Side-chain swaps in a minibinder for a phosphoribosyltransferase

The binder covers a surface of helices, strands and loops on a phosphoribosyltransferase from the Terrabacteria group. This surface mixes aliphatic and sulfur-containing side chains with tryptophans, arginines and polar amides. Every structure and binding effect described here comes from computation, and none has been measured.

Target sequence: MRGLMRFNEAERMTIKHVLSWDEIQSLVEIINEQLHNDYDALLVVTRGGMIPACLISQRRNWRNILVAAVQFYTGIGTTREIPTFLQFPSDPLIVGKKLLVIDDIWDSGRTIAAVKQRLDTAGANYEVAVLHFKPGSSKVEGKPDFFAAETDQWIVYPWEPPTDPDAE

Starting binder, 86 residues: GPLTDEEKQELVDRLADEDVDIIVASYPHLKEVGPEARAALLVIKGLASGVIDPDEQDAFFDALDAMDEDDFDRAYAIVEEKFRRR

The two are predicted to dock like this:
């Protein structure tokens, strides 16, 4: 029994859950139903957050949108990956504002943590929404304020490029 | 009010000038998000590429919402074709 349970867990951890576009619409609606506050702007974490954000924007008619893009790289003289913002809103657009931060998935949580740190420094208020939360993979404290599903699977969104045309 | 042909063409031209790599990943899916969300996706694309400043986005939403389906599809097709050729 133990060996079978370990084998089955390993198979589940390597099996991709490939989502359909209909499933995306359903996940977005689950997020939408949880949203109780008004926000001054949506802060879209690109690229993963772009589709969820456009669907929420349409459902709520929220038309004030800001974009953040974060890249991690290893800095000179260290092995630690360092976030660099390829794009982030200027301080006048976020100071004292309440933002809904939108991304597709909280896996390690490092991108969201970098975004939170930048928003905290600017004196913005925010809540975080993602389609999927992977608590077992998270490397940071906390969790998203809103999420449609918890998972431990490898999620493949329909907007992601295929990894191997023959694998599926 | 309704957009002039010049204003519609300016919007298309500004959207087509952005960084292709980020936008190409978004564009294959424009049909999949449905007609009601397409304007928001193009505004997000414009913001991400720097084609649209944040203080311009209401005007761009209004322009996109004022386009009929043919004008919108034409703008989308032009942008996709231009980026595909690069």
């Amino acid at each position: 029994m133990r060996g079978l349970m370990r084998f089955n867990e390993a198979e589940r951890m390597t099996i991709k859950h490939v989502l359909s576009w209909d499933e995306i619409q359903s996940l977005v609606e689950i997020i939408n139903e949880q949203l109780h506050n008004d926000y001054d702007a949506l802060l879209v974490v690109t690229r993963g957050g772009m589709i969820p954000a456009c669907l929420i924007s349409q459902r709520r008619n929220w038309r004030n949108i800001l974009v953040a893009a974060v890249q991690f790289y290893t800095g000179i003289g260290t092995t630690r990956e360092i976030p660099t913002f390829l794009q982030f809103p200027s301080d006048p657009l976020i100071v004292g504002k309440k933002l809904l931060v939108i991304d597709d998935i909280w896996d390690s949580g490092r991108t969201i943590a970098a975004v939170k740190q930048r928003l905290d420094t600017a004196g913005a208020n925010y809540e975080v929404a993602v389609l999927h939360f992977k608590p077992g993979s998270s490397k940071v404290e906390g969790k998203p304020d809103f999420f449609a599903a918890e998972t431990d699977q490898w999620i493949v969104y329909p907007w992601e490029p295929p990894t191997d045309p023959d694998a599926e | 009010g309704p957009l002039t042909d010049e204003e519609k063409q300016e919007l298309v031209d500004r959207l087509a000038d952005e960084d292709v790599d980020i936008i190409v990943a978004s564009y294959p899916h424009l049909k999949e998000v449905g007609p009601e969300a397409r304007a928001a996706l193009l505004v997000i694309k414009g913001l991400a590429s720097g084609v649209i400043d944040p203080d311009e986005q209401d005007a761009f939403f209004d322009a996109l919402d004022a386009m009929d389906e043919d004008d919108f599809d034409r703008a989308y097709a032009i942008v996709e074709e231009k980026f595909r050729r690069r």

Each step applies one or more swaps to the best design so far and is judged against it.

1. What follows from S26W/H29V in binder helix 2? Prediction: Binding stays about the same. Binder S26 has no steady partner, whereas W26 reaches target M50 and I51. Binder V29 keeps the histidine's contacts with target W21 and W159 and adds I51. The extra nonpolar contact brings no clear advantage, so the starting design stays.

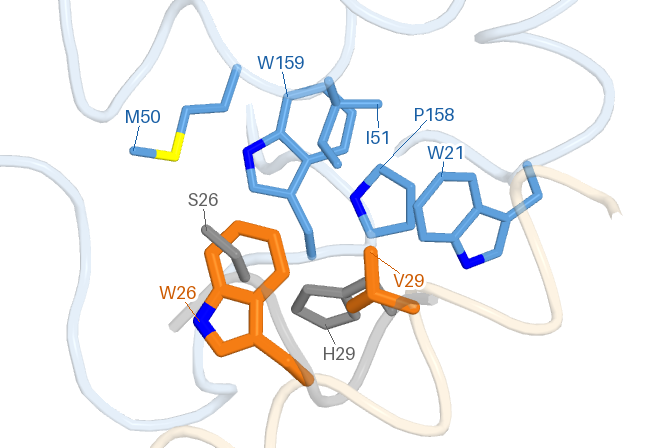
Binder swaps S26W/H29V, with old side chains in gray, new ones in orange, and target W21, M50, I51, P158 and W159 in blue. These views use one predicted model apiece and draw its polar contacts as dashes; some don't hold up in repeat predictions, and the text doesn't count them.

2. How does L47E in binder helix 3 fare? Prediction: It is expected to diminish binding greatly, and is dropped. Binder L47 lies against target strand residues I65 and V67 and makes a backbone hydrogen bond to target Q87. The variant cannot be placed reliably, but a charged carboxylate probably suits these nonpolar neighbors poorly.

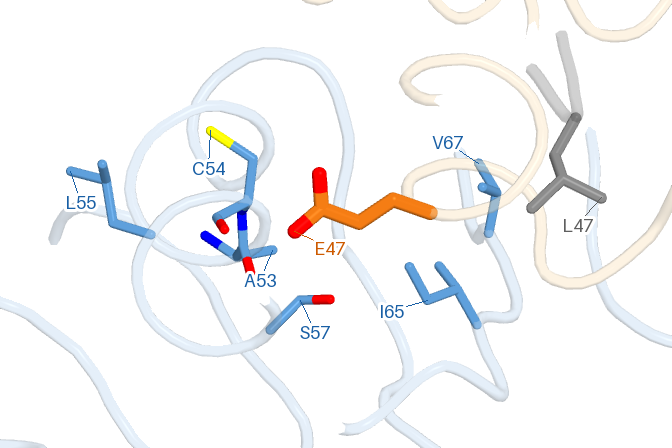
Binder swap L47E, overlaid on the earlier pose, with target A53, C54, L55, S57, I65 and V67.

3. What happens with L47I/Q57I, in binder helices 3 and 4? Prediction: Modelled binding diminishes sharply, and neither swap is kept. Binder Q57 rests against target N64 and I65 and hydrogen-bonds to the I65 backbone, which an isoleucine side chain cannot do. L47I stays nonpolar but branches closer to the backbone. With no dependable pose, either swap could be responsible.

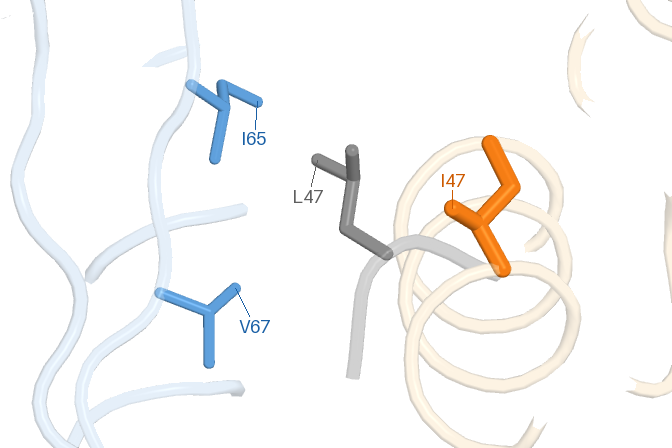
Binder swap L47I, overlaid on the earlier pose, beside target I65 and V67.

4. What is the effect of E32M/Q57F, in binder helices 2 and 4? Prediction: The pair is predicted to diminish binding greatly, and is set aside. Binder E32 originally touches target W21, but the variant's contacts are uncertain. Phenylalanine cannot replace the glutamine's hydrogen bond to target I65, a plausible cost that cannot be separated from any effect of E32M.

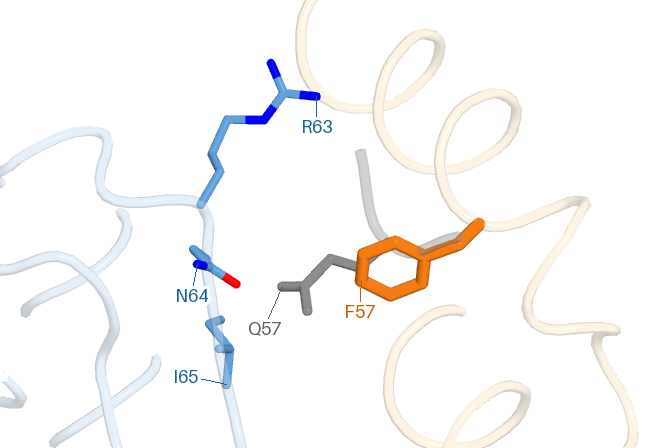
Binder swap Q57F, overlaid on the earlier pose, with target R63, N64 and I65.

5. What does H29V/L42F, in binder helices 2 and 3, do? Prediction: It boosts computed binding and becomes the best design so far. Binder V29 keeps target W21 but loses W159, and neither leucine nor phenylalanine at binder position 42 steadily touches the target. Elsewhere, binder D19 and D21 gain salt bridges to target R47. The binder may settle differently, but the local contacts do not explain the gain, and this step isolates neither swap.

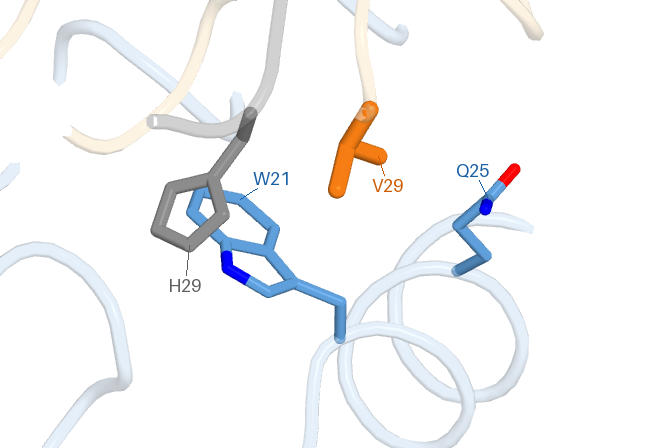
Binder swap H29V near target W21 and Q25, with the old binder overlaid on the new pose.

6. How does L41M/I44A in binder helix 3 compare? Prediction: Expected binding diminishes steeply, so the pair is discarded. Binder I44 nestles among target V44, M50, A53, C54 and I65, while alanine only grazes target M50, I65 and V67. Binder M41 retains target I51 and C54 and adds M50. Farther along, binder L47 loses its hydrogen bond to target Q87, and binder P54 leaves target L66. An underfilled hydrophobic pocket is a likely cause, though L41M may contribute.

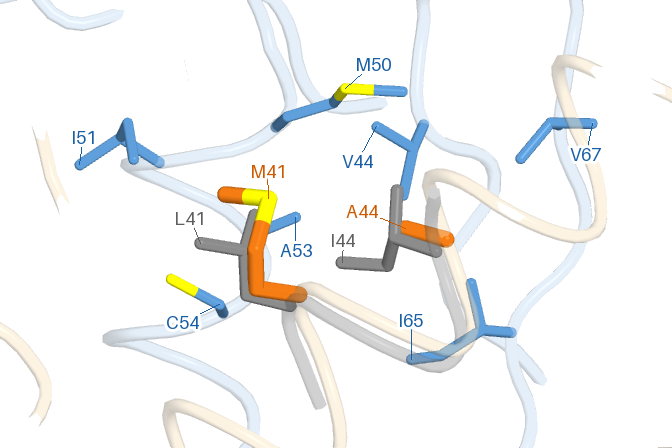
Binder swaps L41M/I44A with target V44, M50, I51, A53, C54, I65 and V67.

7. What comes of S26D alone in binder helix 2? Prediction: The swap is predicted to diminish binding, and serine stays. In the best design so far, binder S26 touches target W21, but aspartate finds no lasting partner. Binder D21 loses its salt bridge to target R47, and binder I22 loses target I51 and W159, although binder V29 and E32 gain contacts. A charge near this nonpolar patch may shift the helix, which would fit the tolerance of uncharged tryptophan in step 1.

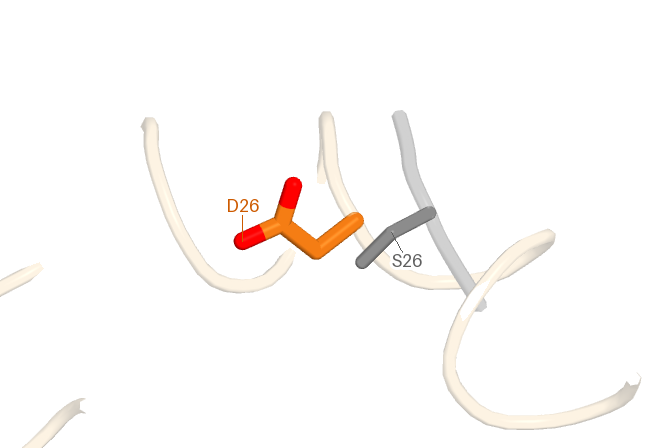
Binder swap S26D, with the old binder overlaid on the new pose and no target residue close enough to draw.

8. What about L47N/A48T in binder helix 3? Prediction: Binding is expected to diminish greatly, and both swaps are left behind. Asparagine puts a polar amide where leucine meets target I65 and V67. Threonine adds bulk where alanine just brushes target T46, M50, V67 and Q87. Lost hydrophobic contact and crowding are both possible, and no trustworthy pose is available to distinguish them.

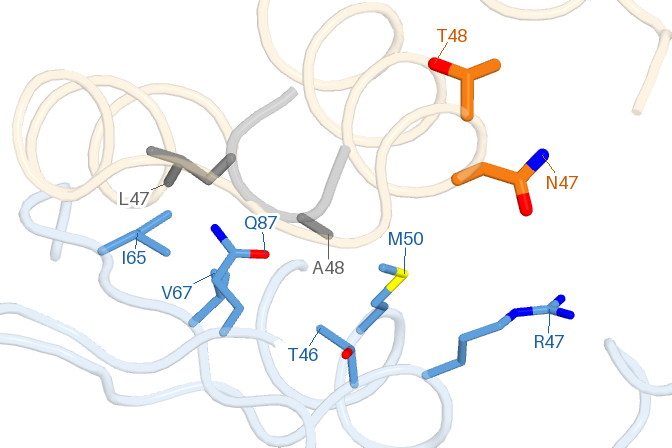
Binder swaps L47N/A48T, overlaid on the earlier pose, with target T46, R47, M50, I65, V67 and Q87.

9. How does the design respond to D19Q/S26H in binder helix 2? Prediction: Computed binding diminishes, so neither swap carries forward. Neutral glutamine gives up the salt bridge from binder D19 to target R47, and histidine trades the serine's contact with target W21 for a glancing one with W159. Binder I22 and A25 also lose nonpolar contacts, while binder K45 gains target M50. Helix 2 seems to sit less snugly, through either swap or both.

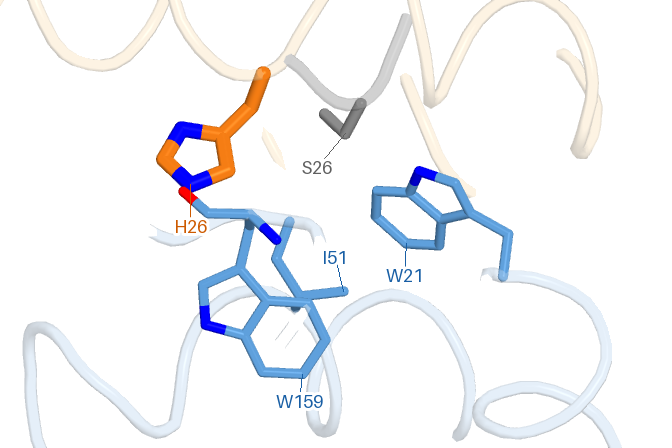
Binder swap S26H with target W21, I51 and W159.

10. What does E80R in binder helix 5 change? Prediction: Modelled binding is essentially unchanged, and the swap is not adopted here. Neither glutamate nor arginine makes steady contact with the target, which probably explains why reversing the charge matters so little.

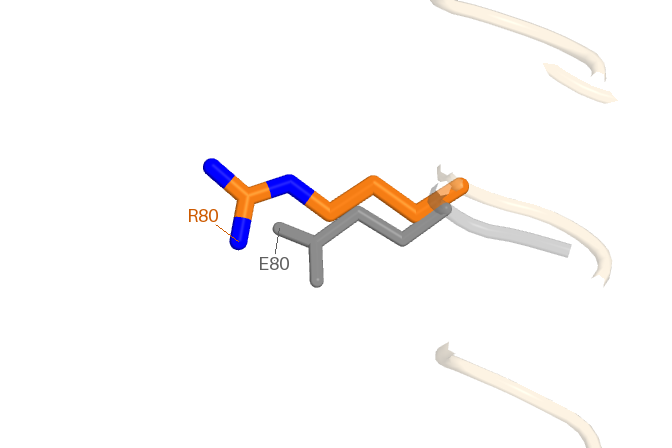
Binder swap E80R, with no target residue near enough to draw.

11. What results from D19T/I22A in binder helix 2? Prediction: The pair greatly diminishes predicted binding and is rejected. Binder D19 pairs with target R47, and binder I22 leans on target I51 and W159, but neither replacement holds a contact. The salt bridge from binder D21 also goes, as do contacts of binder A25 with target W159 and binder P54 with target L66. Charge pairing and nonpolar bulk may both matter, in unknown shares.

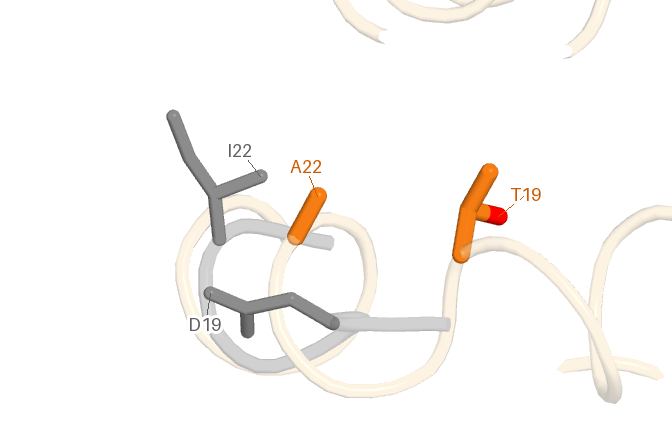
Binder swaps D19T/I22A, with the old binder overlaid on the new pose and no target residue within drawing range.

12. How does I44T/Q57R, in binder helices 3 and 4, turn out? Prediction: It is expected to diminish binding sharply, and is not kept. Binder T44 still meets target V44, M50 and I65 but no longer reaches A53 or C54. Binder R57 preserves the hydrogen bond to the target I65 backbone and adds one to N64. Binder D62 gains a salt bridge to target R63, while binder L47 loses its bond to target Q87. New polar links apparently cannot offset a poorly filled pocket, though the arginine may carry its own cost.

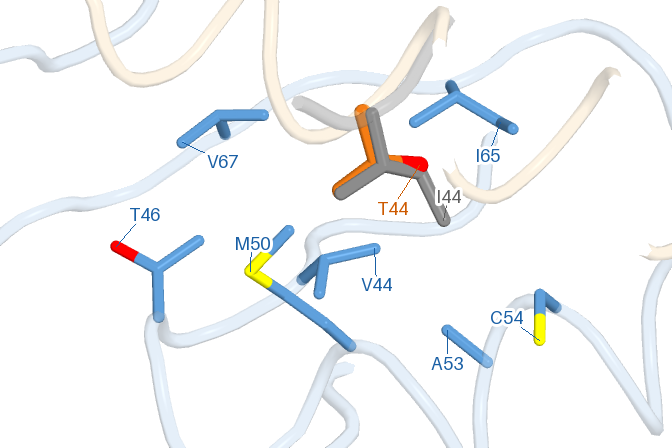
Binder swap I44T among target V44, T46, M50, A53, C54, I65 and V67.

13. What follows from V29H/E80R, in binder helices 2 and 5? Prediction: The pair is predicted to boost binding and becomes the best design so far. Like valine, binder H29 touches target W21, but its polar ring also contacts and hydrogen-bonds to target Q25. Binder R80 has no steady partner, and binder L47 loses its bond to target Q87. Since E80R alone changes little, histidine probably supplies the gain. That suggests L42F is the useful swap in step 5, although it is never tested alone.

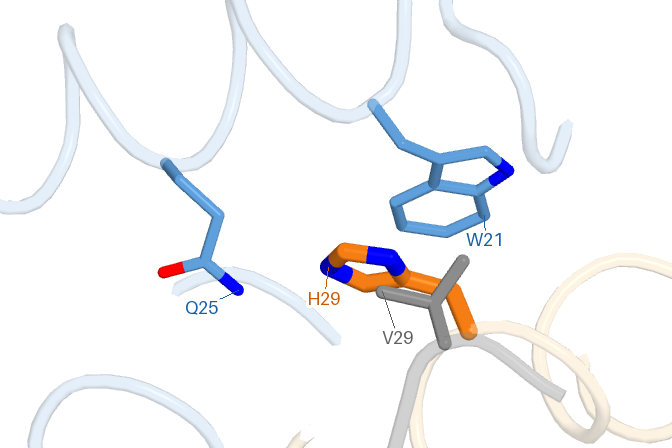
Binder swap V29H beside target W21 and Q25.

14. What happens with I44M/Q57V, in binder helices 3 and 4? Prediction: Computed binding diminishes greatly, and the pair is dropped. Valine's side chain cannot hydrogen-bond to the target I65 backbone as glutamine's does, and methionine brings a longer, unbranched chain to the pocket around target M50 and C54. The variant has no convincing placement, so either explanation is tentative.

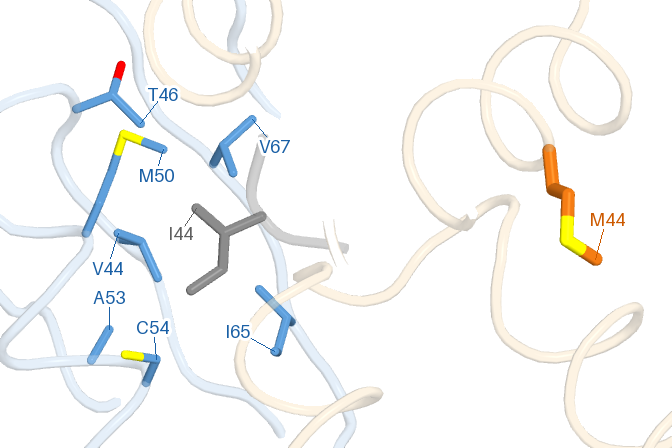
Binder swap I44M, overlaid on the earlier pose, with target V44, T46, M50, A53, C54, I65 and V67.

15. What is the effect of I22Y/I44M, in binder helices 2 and 3? Prediction: Binding is predicted to diminish steeply, so both isoleucines stay. Binder M44 touches the same pocket residues as I44. Binder Y22 keeps target R47 but exchanges I51 for W159, and binder L41 also loses target I51. Poorer coverage of that residue or the cost of ordering a flexible methionine could matter, but the contacts do not fully explain so large a loss.

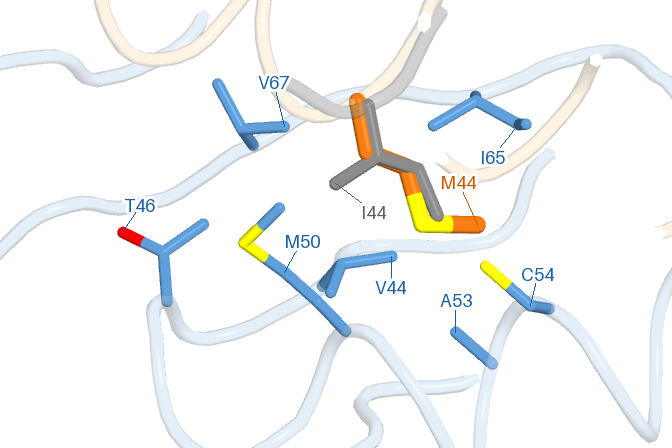
Binder swap I44M among target V44, T46, M50, A53, C54, I65 and V67.

16. How does K45A in binder helix 3 fare? Prediction: It is expected to boost binding, and is kept. Lysine and alanine both only skim target M50. Elsewhere, binder I22 gains target M50 and binder L47 recovers its hydrogen bond to target Q87, while binder L41 loses target M50 and I51. Removing a long, charged chain beside a nonpolar surface may let its neighbors settle better.

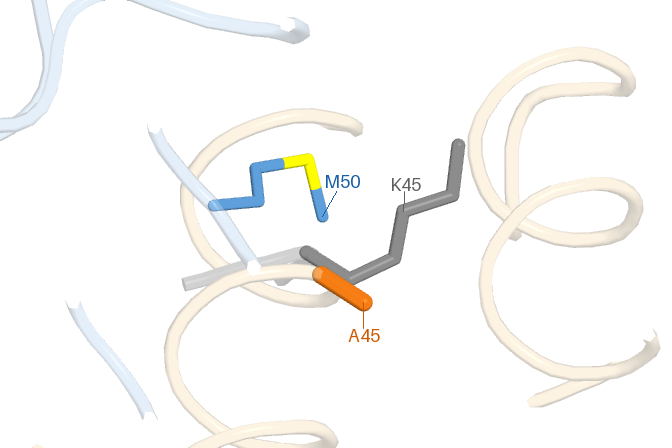
Binder swap K45A next to target M50.

The best design overall carries L42F/K45A/E80R. Its predicted binding is far better than that of the starting design, and its interface is modelled with confidence.

Final binder: GPLTDEEKQELVDRLADEDVDIIVASYPHLKEVGPEARAALFVIAGLASGVIDPDEQDAFFDALDAMDEDDFDRAYAIVREKFRRR

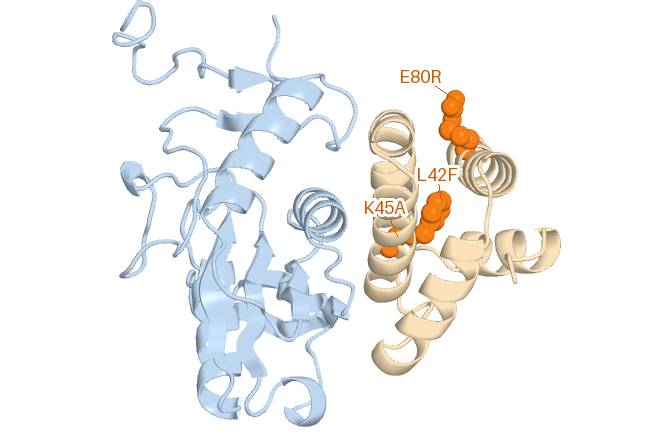
The whole final complex, with the target in pale blue, the binder in pale orange and the side chains of L42F/K45A/E80R as orange spheres.

The predictions favor a nonpolar center on binder helix 3. Binder I44 fills the pocket formed by target V44, M50, A53, C54 and I65, and binder L47 covers target I65 and V67. Every variant that alters either position fares far worse, though only L47E is tested alone. Alanine is preferred to lysine at binder position 45, and binder F42 may help indirectly.

On helix 4, the favored design keeps binder Q57 bonded to the target I65 backbone, with binder P54 against target L66 and L93, and binder F61 and D65 at target R63. On helix 2, it places binder I22 against target R47, M50 and I51, a small, neutral S26 by target W21, and binder H29 within hydrogen-bonding reach of target Q25. Acidic residues near target R47 also appear worth keeping, although their salt bridges come and go.

The predictions argue against negative charge at binder positions 26 and 47 and, on the evidence of paired swaps, against shrinking or reshaping binder I22 and I44 or replacing binder Q57.